# Designing a minibinder against Mini-ribonuclease 3

The target was Mini-ribonuclease 3 from Eubacterium.

Target sequence: MKTLDPKSADTTALAYMGDAVYEVYIRKFVVDMGLVHAQEMNREAVSFVRAEAQARAAKQFLAGDFLTEEERALLKRARNRTNTSHARGSGYYEYKLATGLEALIGWLYLKGDRERTEAVCAEAMRITREARDGAGKEQHE

Starting binder: DDDDEDVLMVVLLIRRYLRDYGLDGVDGISPEAVQRLIRFFVRKFAKAARENNESIIDVAPRYLGLQ

Computed backbone of the complex, before any changes:
Amino acid sequence: MKTLDPKSADTTALAYMGDAVYEVYIRKFVVDMGLVHAQEMNREAVSFVRAEAQARAAKQFLAGDFLTEEERALLKRARNRTNTSHARGSGYYEYKLATGLEALIGWLYLKGDRERTEAVCAEAMRITREARDGAGKEQHE
Amino acid sequence: DDDDEDVLMVVLLIRRYLRDYGLDGVDGISPEAVQRLIRFFVRKFAKAARENNESIIDVAPRYLGLQ
Repeated sequence: MKTLDPKSADTTALAYMGDAVYEVYIRKFVVDMGLVHAQEMNREAVSFVRAEAQARAAKQFLAGDFLTEEERALLKRARNRTNTSHARGSGYYEYKLATGLEALIGWLYLKGDRERTEAVCAEAMRITREARDGAGKEQHE
Repeated sequence: DDDDEDVLMVVLLIRRYLRDYGLDGVDGISPEAVQRLIRFFVRKFAKAARENNESIIDVAPRYLGLQ
């Protein structure tokens, strides 16, 4: 591992790590819910790891004040790693935002900040749950 | 070396695409099958990138319909 300086660290490597770290917290939540059948566990886990869900969390982090200035800058740098002429579509932009979130999580984990890693993952998961519950339940008549 | 970083980025993009459809979860296809699909897509995108004189990171989102 060459550097953990948030201004120069390899954000692709950070996102690679953050993908796994976020999955650990998601799977713990799914097990803690008491789900034991593979299909239900997979469906619940996918609801958190989908690009749309992660992008929503990243957008709320960037719009609010939950992140420190340094954390916000890292998320943005990872999101902006690619500068392609046809990367402006909403689907790909969601993938870029998701990568930004994962890079932040990976960085916090690799620097050993266990409490902050847990806090960021929990807040991202909370955002996903609230958006999912609000969208699904308001359609009932 | 830039190519290596671009390939890793494309691999992560493909994994995210497969994950959006639940294919690599506990109720999905085997980890070996996921790796085979990733390798297949990387080869396909690399070939298209060479033929079009484009970067693989530009080709991959287009072929996955993420534009």

Every structure and outcome here was computed, not measured in an experiment.

## The first helix and the C-terminal end

In trial 1, P61H+Q67E reduced predicted binding relative to the starting design, which served as the baseline. Pro61, in the binder's third helix, had rested against target Tyr92, while the terminal Gln67 only grazed target His86 and Gly89. The variant could not be placed reliably on the target, so its own contacts were unknown.

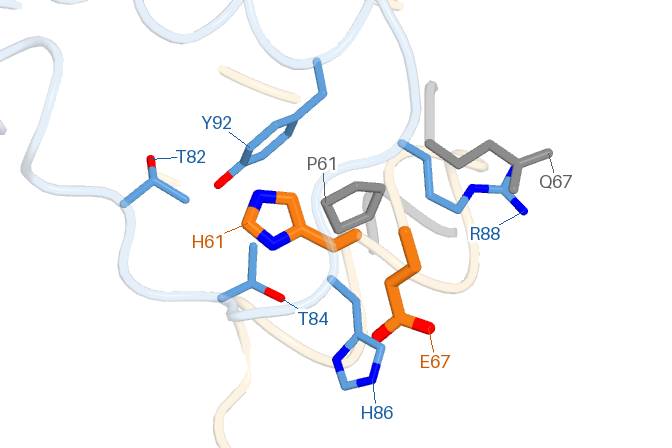
P61H+Q67E near target His86 and Tyr92, with old side chains in gray, new ones in orange and target residues in blue. Throughout, dashed lines are the polar contacts of just the one model drawn; the text goes by what most predictions agree on, which may be fewer bonds.

Trial 2, M9I+Y17R, was disfavored by the calculation. In the binder's first helix, Met9 had lain against target Arg81 and Thr82, and Tyr17 had a backbone hydrogen bond with target Tyr95. No dependable complex emerged. Isoleucine's shorter reach or arginine's added charge may have been responsible.

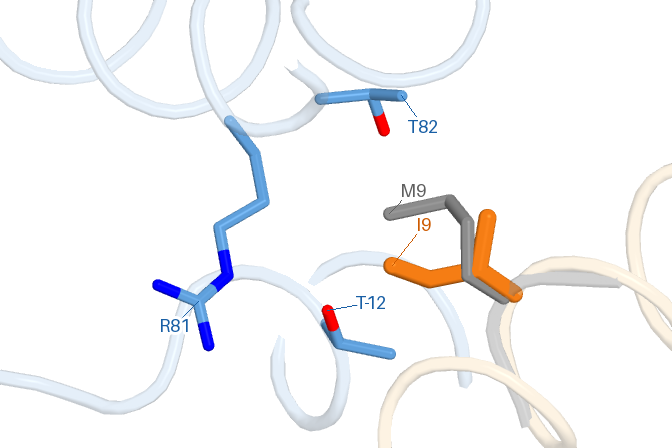
M9I with target Thr12, Arg81 and Thr82.

With Y17F+Q67N in trial 3, predicted binding was essentially unchanged. Binder Phe17 only brushed target Tyr95, without the earlier hydrogen bond, and Asn67 stayed at the fringe of target His86 and Tyr92. Binder Met9 gained contact with target Thr12. The lost bond was perhaps minor, or offset by this gain. The baseline was kept.

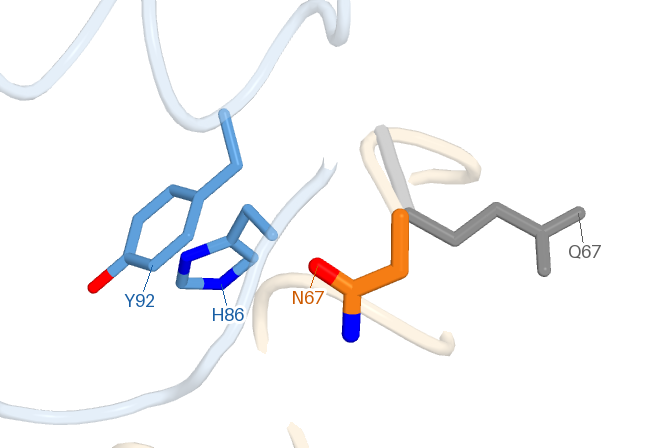
Q67N with target His86 and Tyr92.

L13Y+D58L, in trial 4, also left computed binding about level. Binder Leu13, in the first helix, had sat against target Tyr92 and Tyr95, and Asp58, in the third, against target Thr84 and His86. The variant's placement was uncertain, so the tie was weak evidence that a larger ring or a lost charge was tolerated. Neither substitution was retained.

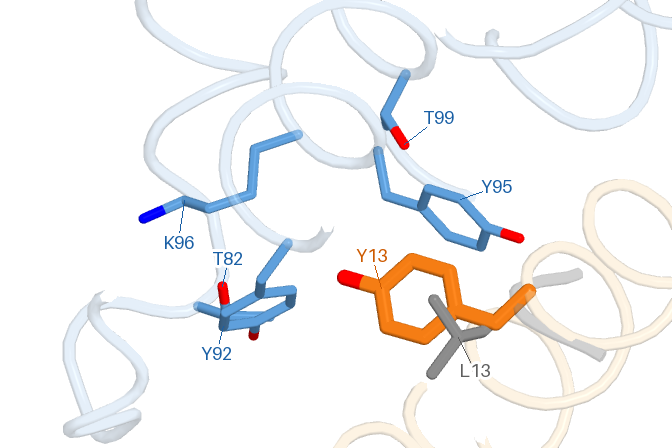
L13Y with target Tyr92, Tyr95, Lys96 and Thr99.

## The central polar patch and its surroundings

Trial 5 combined R15H+R16Q+D20A+L66M, and computed binding went down. In the binder's first helix, Arg15 had been just within reach of target Asp19, Arg16 had formed a salt bridge with target Glu102 and a hydrogen bond with Gln54, and Asp20 had hydrogen-bonded to target Tyr95 and the Ala51 backbone. Leu66, in the binder's tail, had lain against target Tyr92 and Tyr95. With so much altered and no trustworthy complex, no single cause could be assigned.

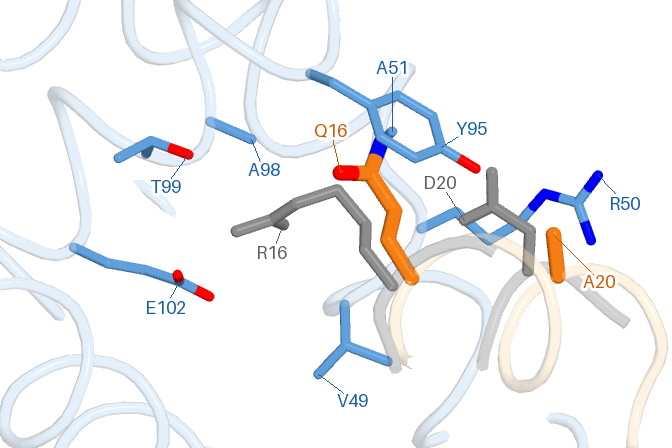
R16Q+D20A near target Ala51, Tyr95 and Glu102, with the variant laid onto the earlier design's pose.

L8I+R16L gave a poorer predicted binder in trial 6, again without a settled binding mode. Binder Leu8, in the first helix, had touched target Thr12. A leucine at binder position 16 could offer a nonpolar surface to target Ala51, Tyr95 and Ala98, but its side chain cannot hydrogen-bond, a plausible drawback beside Gln54 and Glu102.

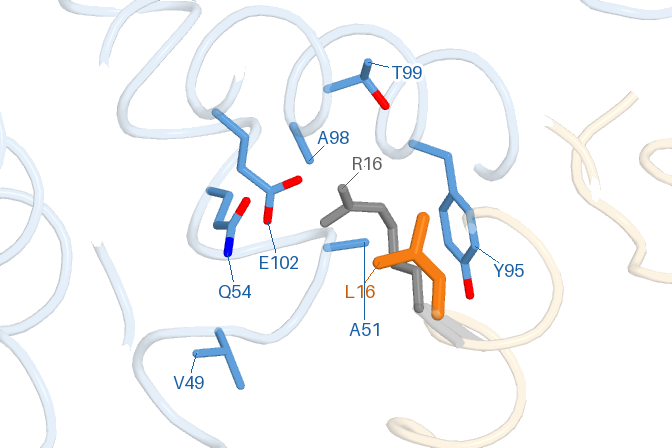
R16L near target Gln54, Tyr95 and Glu102, with the variant laid onto the earlier design's pose.

Predicted binding fell with V26P+N53G in trial 7. Both positions lay in binder loops, where Val26 had met target Ala38 and Asn42 and Asn53 had no lasting partner. Proline restricts a backbone and glycine loosens it, so loop shape may have suffered, though the modelled complex was too uncertain to show this.

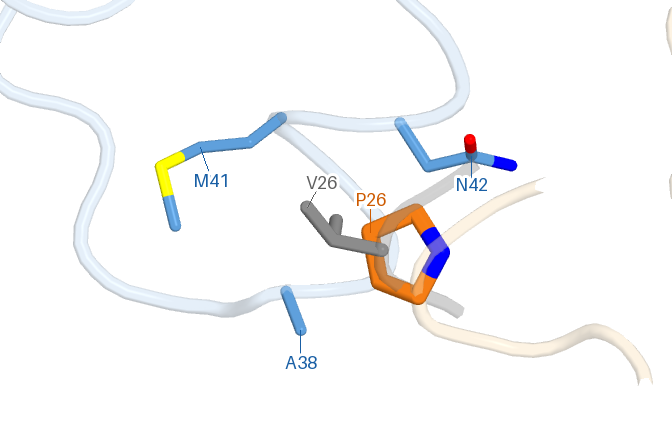
V26P with target Ala38, Met41 and Asn42.

The calculation disfavored L13A+R15E in trial 8 and yielded no firm placement. Alanine left binder position 13 little side chain to set against target Tyr92 and Tyr95, while glutamate at position 15 would bring a negative charge near target Asp19. Either lost packing or repulsion could have explained the decline.

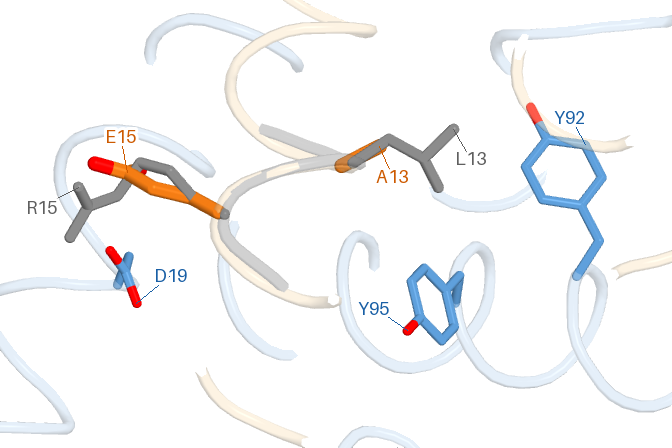
L13A+R15E near target Asp19, Tyr92 and Tyr95, with the variant laid onto the earlier design's pose.

## Contacts around target Tyr16, Arg81 and Tyr92

Trial 9 introduced L12I+I57E, and predicted binding was reduced. Binder Leu12, in the first helix, had leaned on target Tyr16, and Ile57, in the third, on target Thr82. Isoleucine branches closer to the backbone than leucine and may have fitted less well, but the variant had no reliable pose, and the two effects could not be separated.

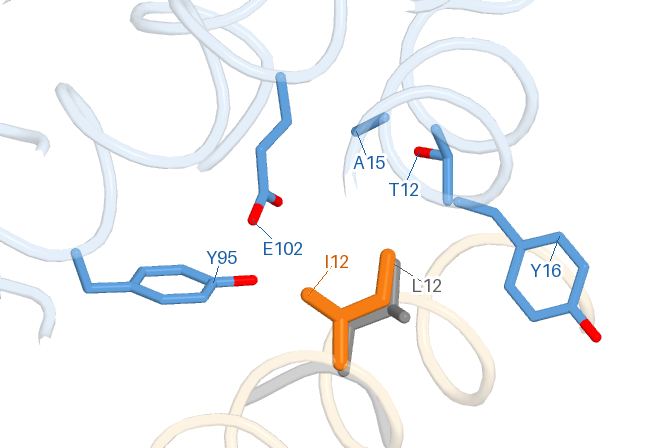
L12I with target Thr12, Ala15 and Tyr16.

D6I+R15L lowered computed binding in trial 10. Asp6, early in the binder's first helix, had formed a salt bridge with target Arg81, and binder Arg15 had been near target Asp19. Although the new arrangement was unresolved, neither nonpolar replacement could pair with a charge, which probably mattered.

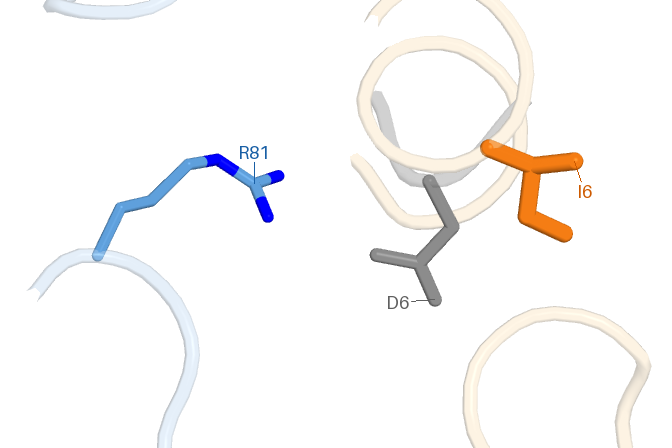
D6I near target Arg81, with the variant laid onto the earlier design's pose.

In trial 11, the conservative pair D58E+L66M made a poorer predicted binder, with no well-defined complex. Binder Asp58 had adjoined the target loop carrying Thr84 and His86. Binder Leu66 had nestled against target Tyr92 and Tyr95 and shared a backbone-to-backbone hydrogen bond with Tyr92. Both replacements were longer and more flexible, so shape may have counted even with the chemistry preserved.

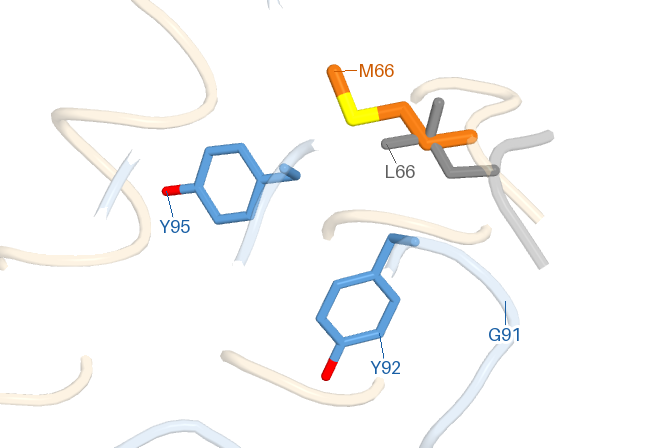
L66M with target Gly91, Tyr92 and Tyr95.

R19D+R62Q made little difference to predicted binding in trial 12. Arg19, in the binder's first helix, had bridged to target Asp19 and touched Val49. Its aspartate replacement had no steady partner, nor did position 62 in the third helix, before or after. The binder adopted a different pose, so the tie did not show that the salt bridge was dispensable in the original one. The baseline stood.

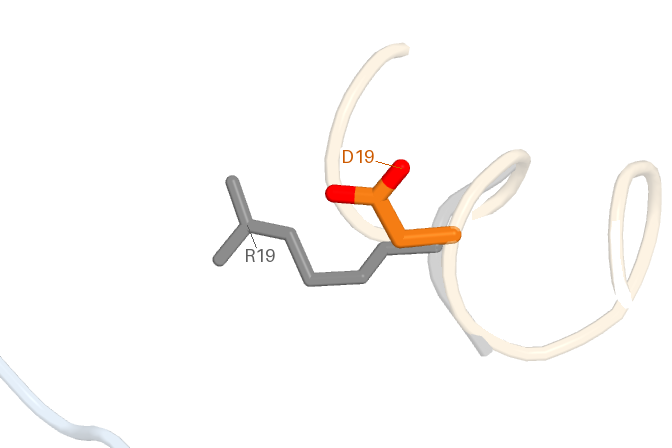
R19D, with the old binder laid onto the new pose and no target residue close enough to be drawn.

Computed binding dropped in trial 13 with I57S+L66W, and the binder's position was again unclear. Serine offered less surface than binder Ile57 had presented to target Thr82, and tryptophan may have been too bulky for the place of binder Leu66 beside target Tyr92 and Tyr95.

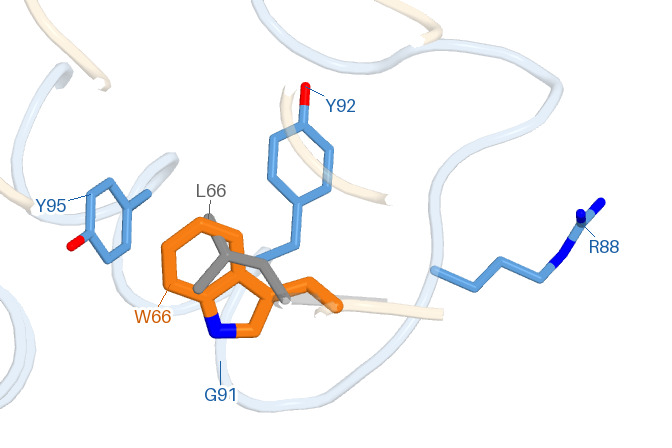
L66W with target Arg88, Gly91, Tyr92 and Tyr95.

## The binder's N-terminal turns and first loop

In trial 14, E5Q+L12M improved predicted binding. Glu5, near the start of the binder's first helix, had formed a salt bridge with target Arg81 but also sat close to the like-charged Asp10. Neutral Gln5 gave up the bridge and hydrogen-bonded to Asp10 instead. Binder Met12 kept the contact with target Tyr16 and also reached Ala15. Elsewhere, binder Met9 gained target Thr12, while binder Ile57 lost target Thr82. Relieved repulsion and broader packing could both have helped. This variant became the baseline.

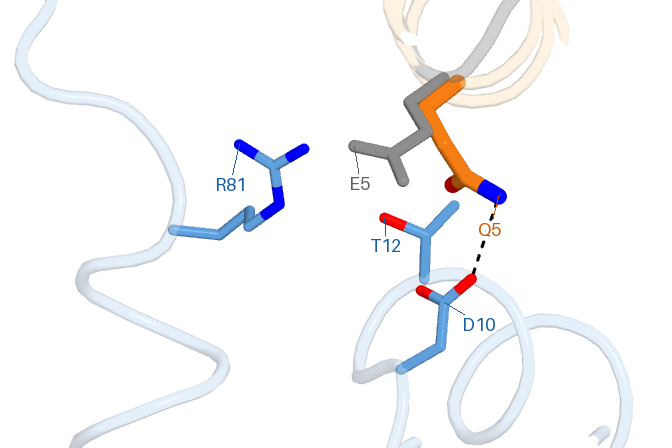
E5Q with target Asp10, Thr12 and Arg81.

Trial 15, R16Q+G25R, was favored by the calculation. Binder Gln16 lacked arginine's links to target Glu102 and Gln54, but stayed against Ala51 and Tyr95 and hydrogen-bonded to the Val49 backbone. In the binder's first loop, Gly25 had only skimmed target Asn42. Arg25 lay against it, made a backbone hydrogen bond with it and formed a salt bridge with target Glu23, despite the nearby positive charge of target Arg27. Binder Arg15 gained a salt bridge with target Asp19, and binder Val26 lost its contacts.

R16Q had also been part of the decline in trial 5, so its value may have depended on its companions, or Arg25 may have supplied the gain. Both substitutions entered the baseline.

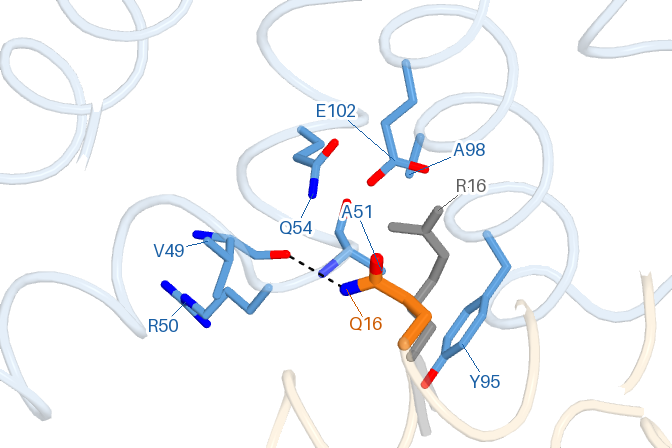
R16Q with target Val49, Ala51, Gln54, Tyr95 and Glu102.

Q5E+I29L+A46V+Y63E sent computed binding sharply down in trial 16, leaving no credible pose. Binder Gln5 had hydrogen-bonded to target Asp10, and restoring glutamate presumably revived the repulsion. Binder Ile29 in the first loop, Ala46 in the second helix and Tyr63 in the third had no steady target contacts, but replacing them could have disturbed the binder's own fold.

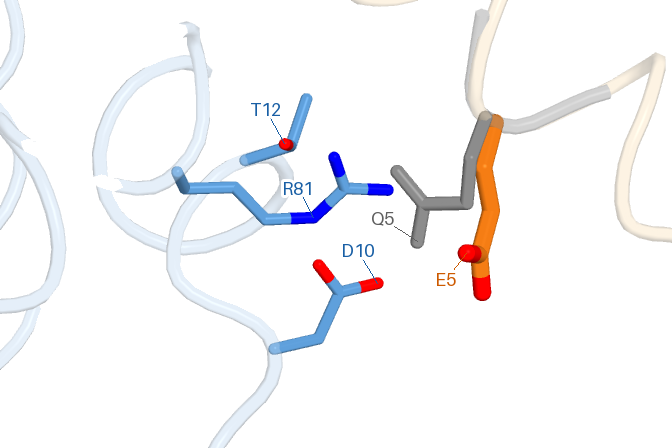
Q5E near target Asp10, Thr12 and Arg81, with the variant laid onto the earlier design's pose.

Trial 17, V26P+K44A, produced a poorer predicted binder. Pro26 touched target Asn42, where binder Val26 no longer had a partner, and position 44 in the second helix made no lasting contact either way. Binder Asp27 gained packing and a hydrogen bond with Asn42, and binder Arg25 reached target Val46 but lost its backbone hydrogen bond with Asn42. The contacts alone did not explain the decline. As in trial 7, proline may have constrained the loop unfavorably.

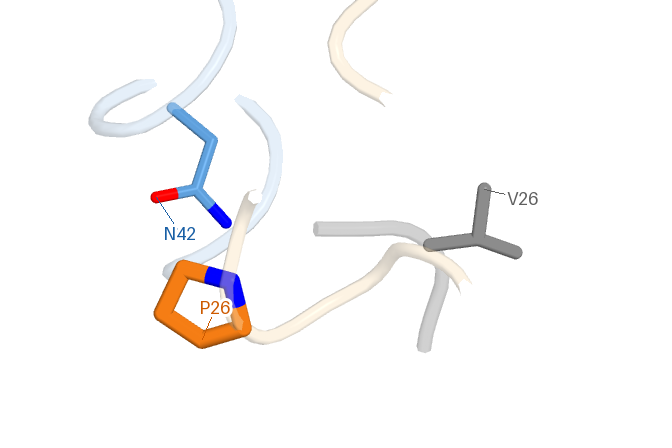
V26P near target Asn42, with the old binder laid onto the new pose.

## The third helix and the target loop at Arg81

With D3S+L13T+I57E+P61V in trial 18, predicted binding was greatly improved. Binder Ile57 had by then touched only target Thr84. Glu57 formed salt bridges with target Arg81 and Lys96, hydrogen-bonded to Thr82, Tyr92 and the Asn83 backbone, and lay along the loop from Thr82 to Thr84. Binder Val61 kept proline's contact with target Tyr92 and added His86. Binder Thr13 preserved leucine's contacts with target Tyr92 and Tyr95, while position 3, near the N-terminus, still had no steady partner.

Elsewhere, binder Asp6 regained its salt bridge with target Arg81, binder Tyr17 and Asp20 added contacts with target Tyr95, and binder Met9 lost target Thr82. A carboxylate among positive charges and hydrogen-bond donors was an appealing explanation, but I57E had accompanied a decline in trial 9 and was never tested alone. All four substitutions were carried forward.

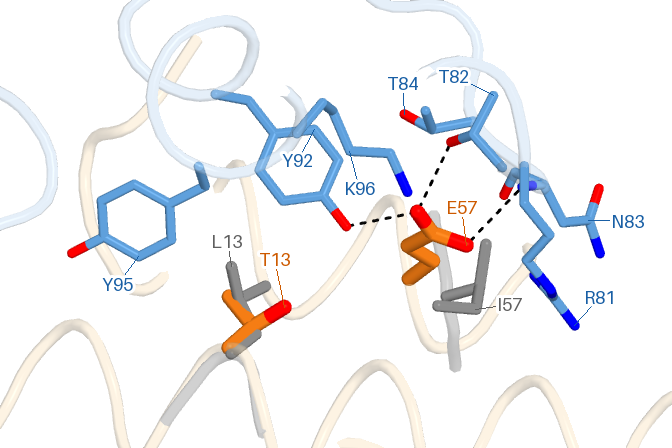
I57E+L13T with target Arg81, Thr82, Asn83, Thr84, Tyr92, Tyr95 and Lys96.

## What the predictions favor at this interface

The design from trial 18 was the best overall, a far better predicted binder than the starting design, with a confidently modelled interface. It carried D3S+E5Q+L12M+L13T+R16Q+G25R+I57E+P61V.

Final binder: DDSDQDVLMVVMTIRQYLRDYGLDRVDGISPEAVQRLIRFFVRKFAKAARENNESIEDVAVRYLGLQ

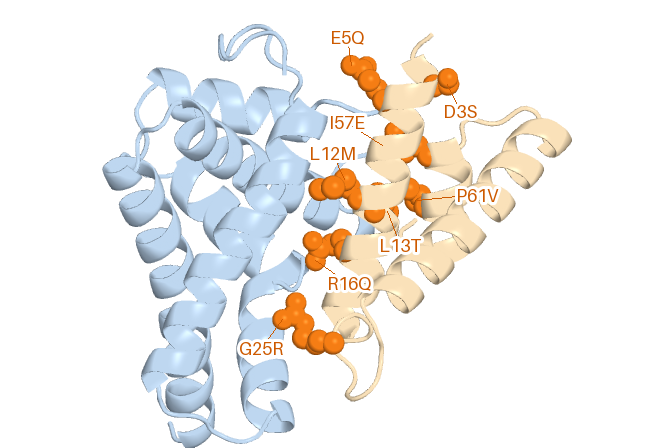
The final complex, with the target in pale blue, the binder in pale orange and side chains that differ from the start as orange spheres.

Because substitutions always came in groups, these preferences remained inferences. The predictions favored acidic binder residues along the target loop beginning at Arg81: Asp6 beside Arg81, Glu57 bridging Arg81 and Lys96, and Asp58 hydrogen-bonding to Thr84 and the Ser85 backbone. The target's acidic patch was matched by binder arginines, with Arg15 facing Asp19, Arg19 facing Asp19 and Glu102, and Arg25 facing Glu23.

Around target Tyr92 and Tyr95, the calculation favored modestly sized side chains in binder Thr13, Val61 and Leu66, alongside the polar Gln16 and Asp20, which bonded to the target backbone at Val49 and Ala51. Binder Leu8, Met9 and Met12 supplied nonpolar cover across target Thr12, Ala15 and Tyr16, and neutral Gln5 avoided placing a like charge near target Asp10.

Predicted binding went down in every variant that replaced binder Arg15 or Leu66, put proline at position 26 or restored glutamate at position 5. The predictions also argued for avoiding a purely nonpolar side chain at binder position 6 or 16, and one as small as alanine at position 13.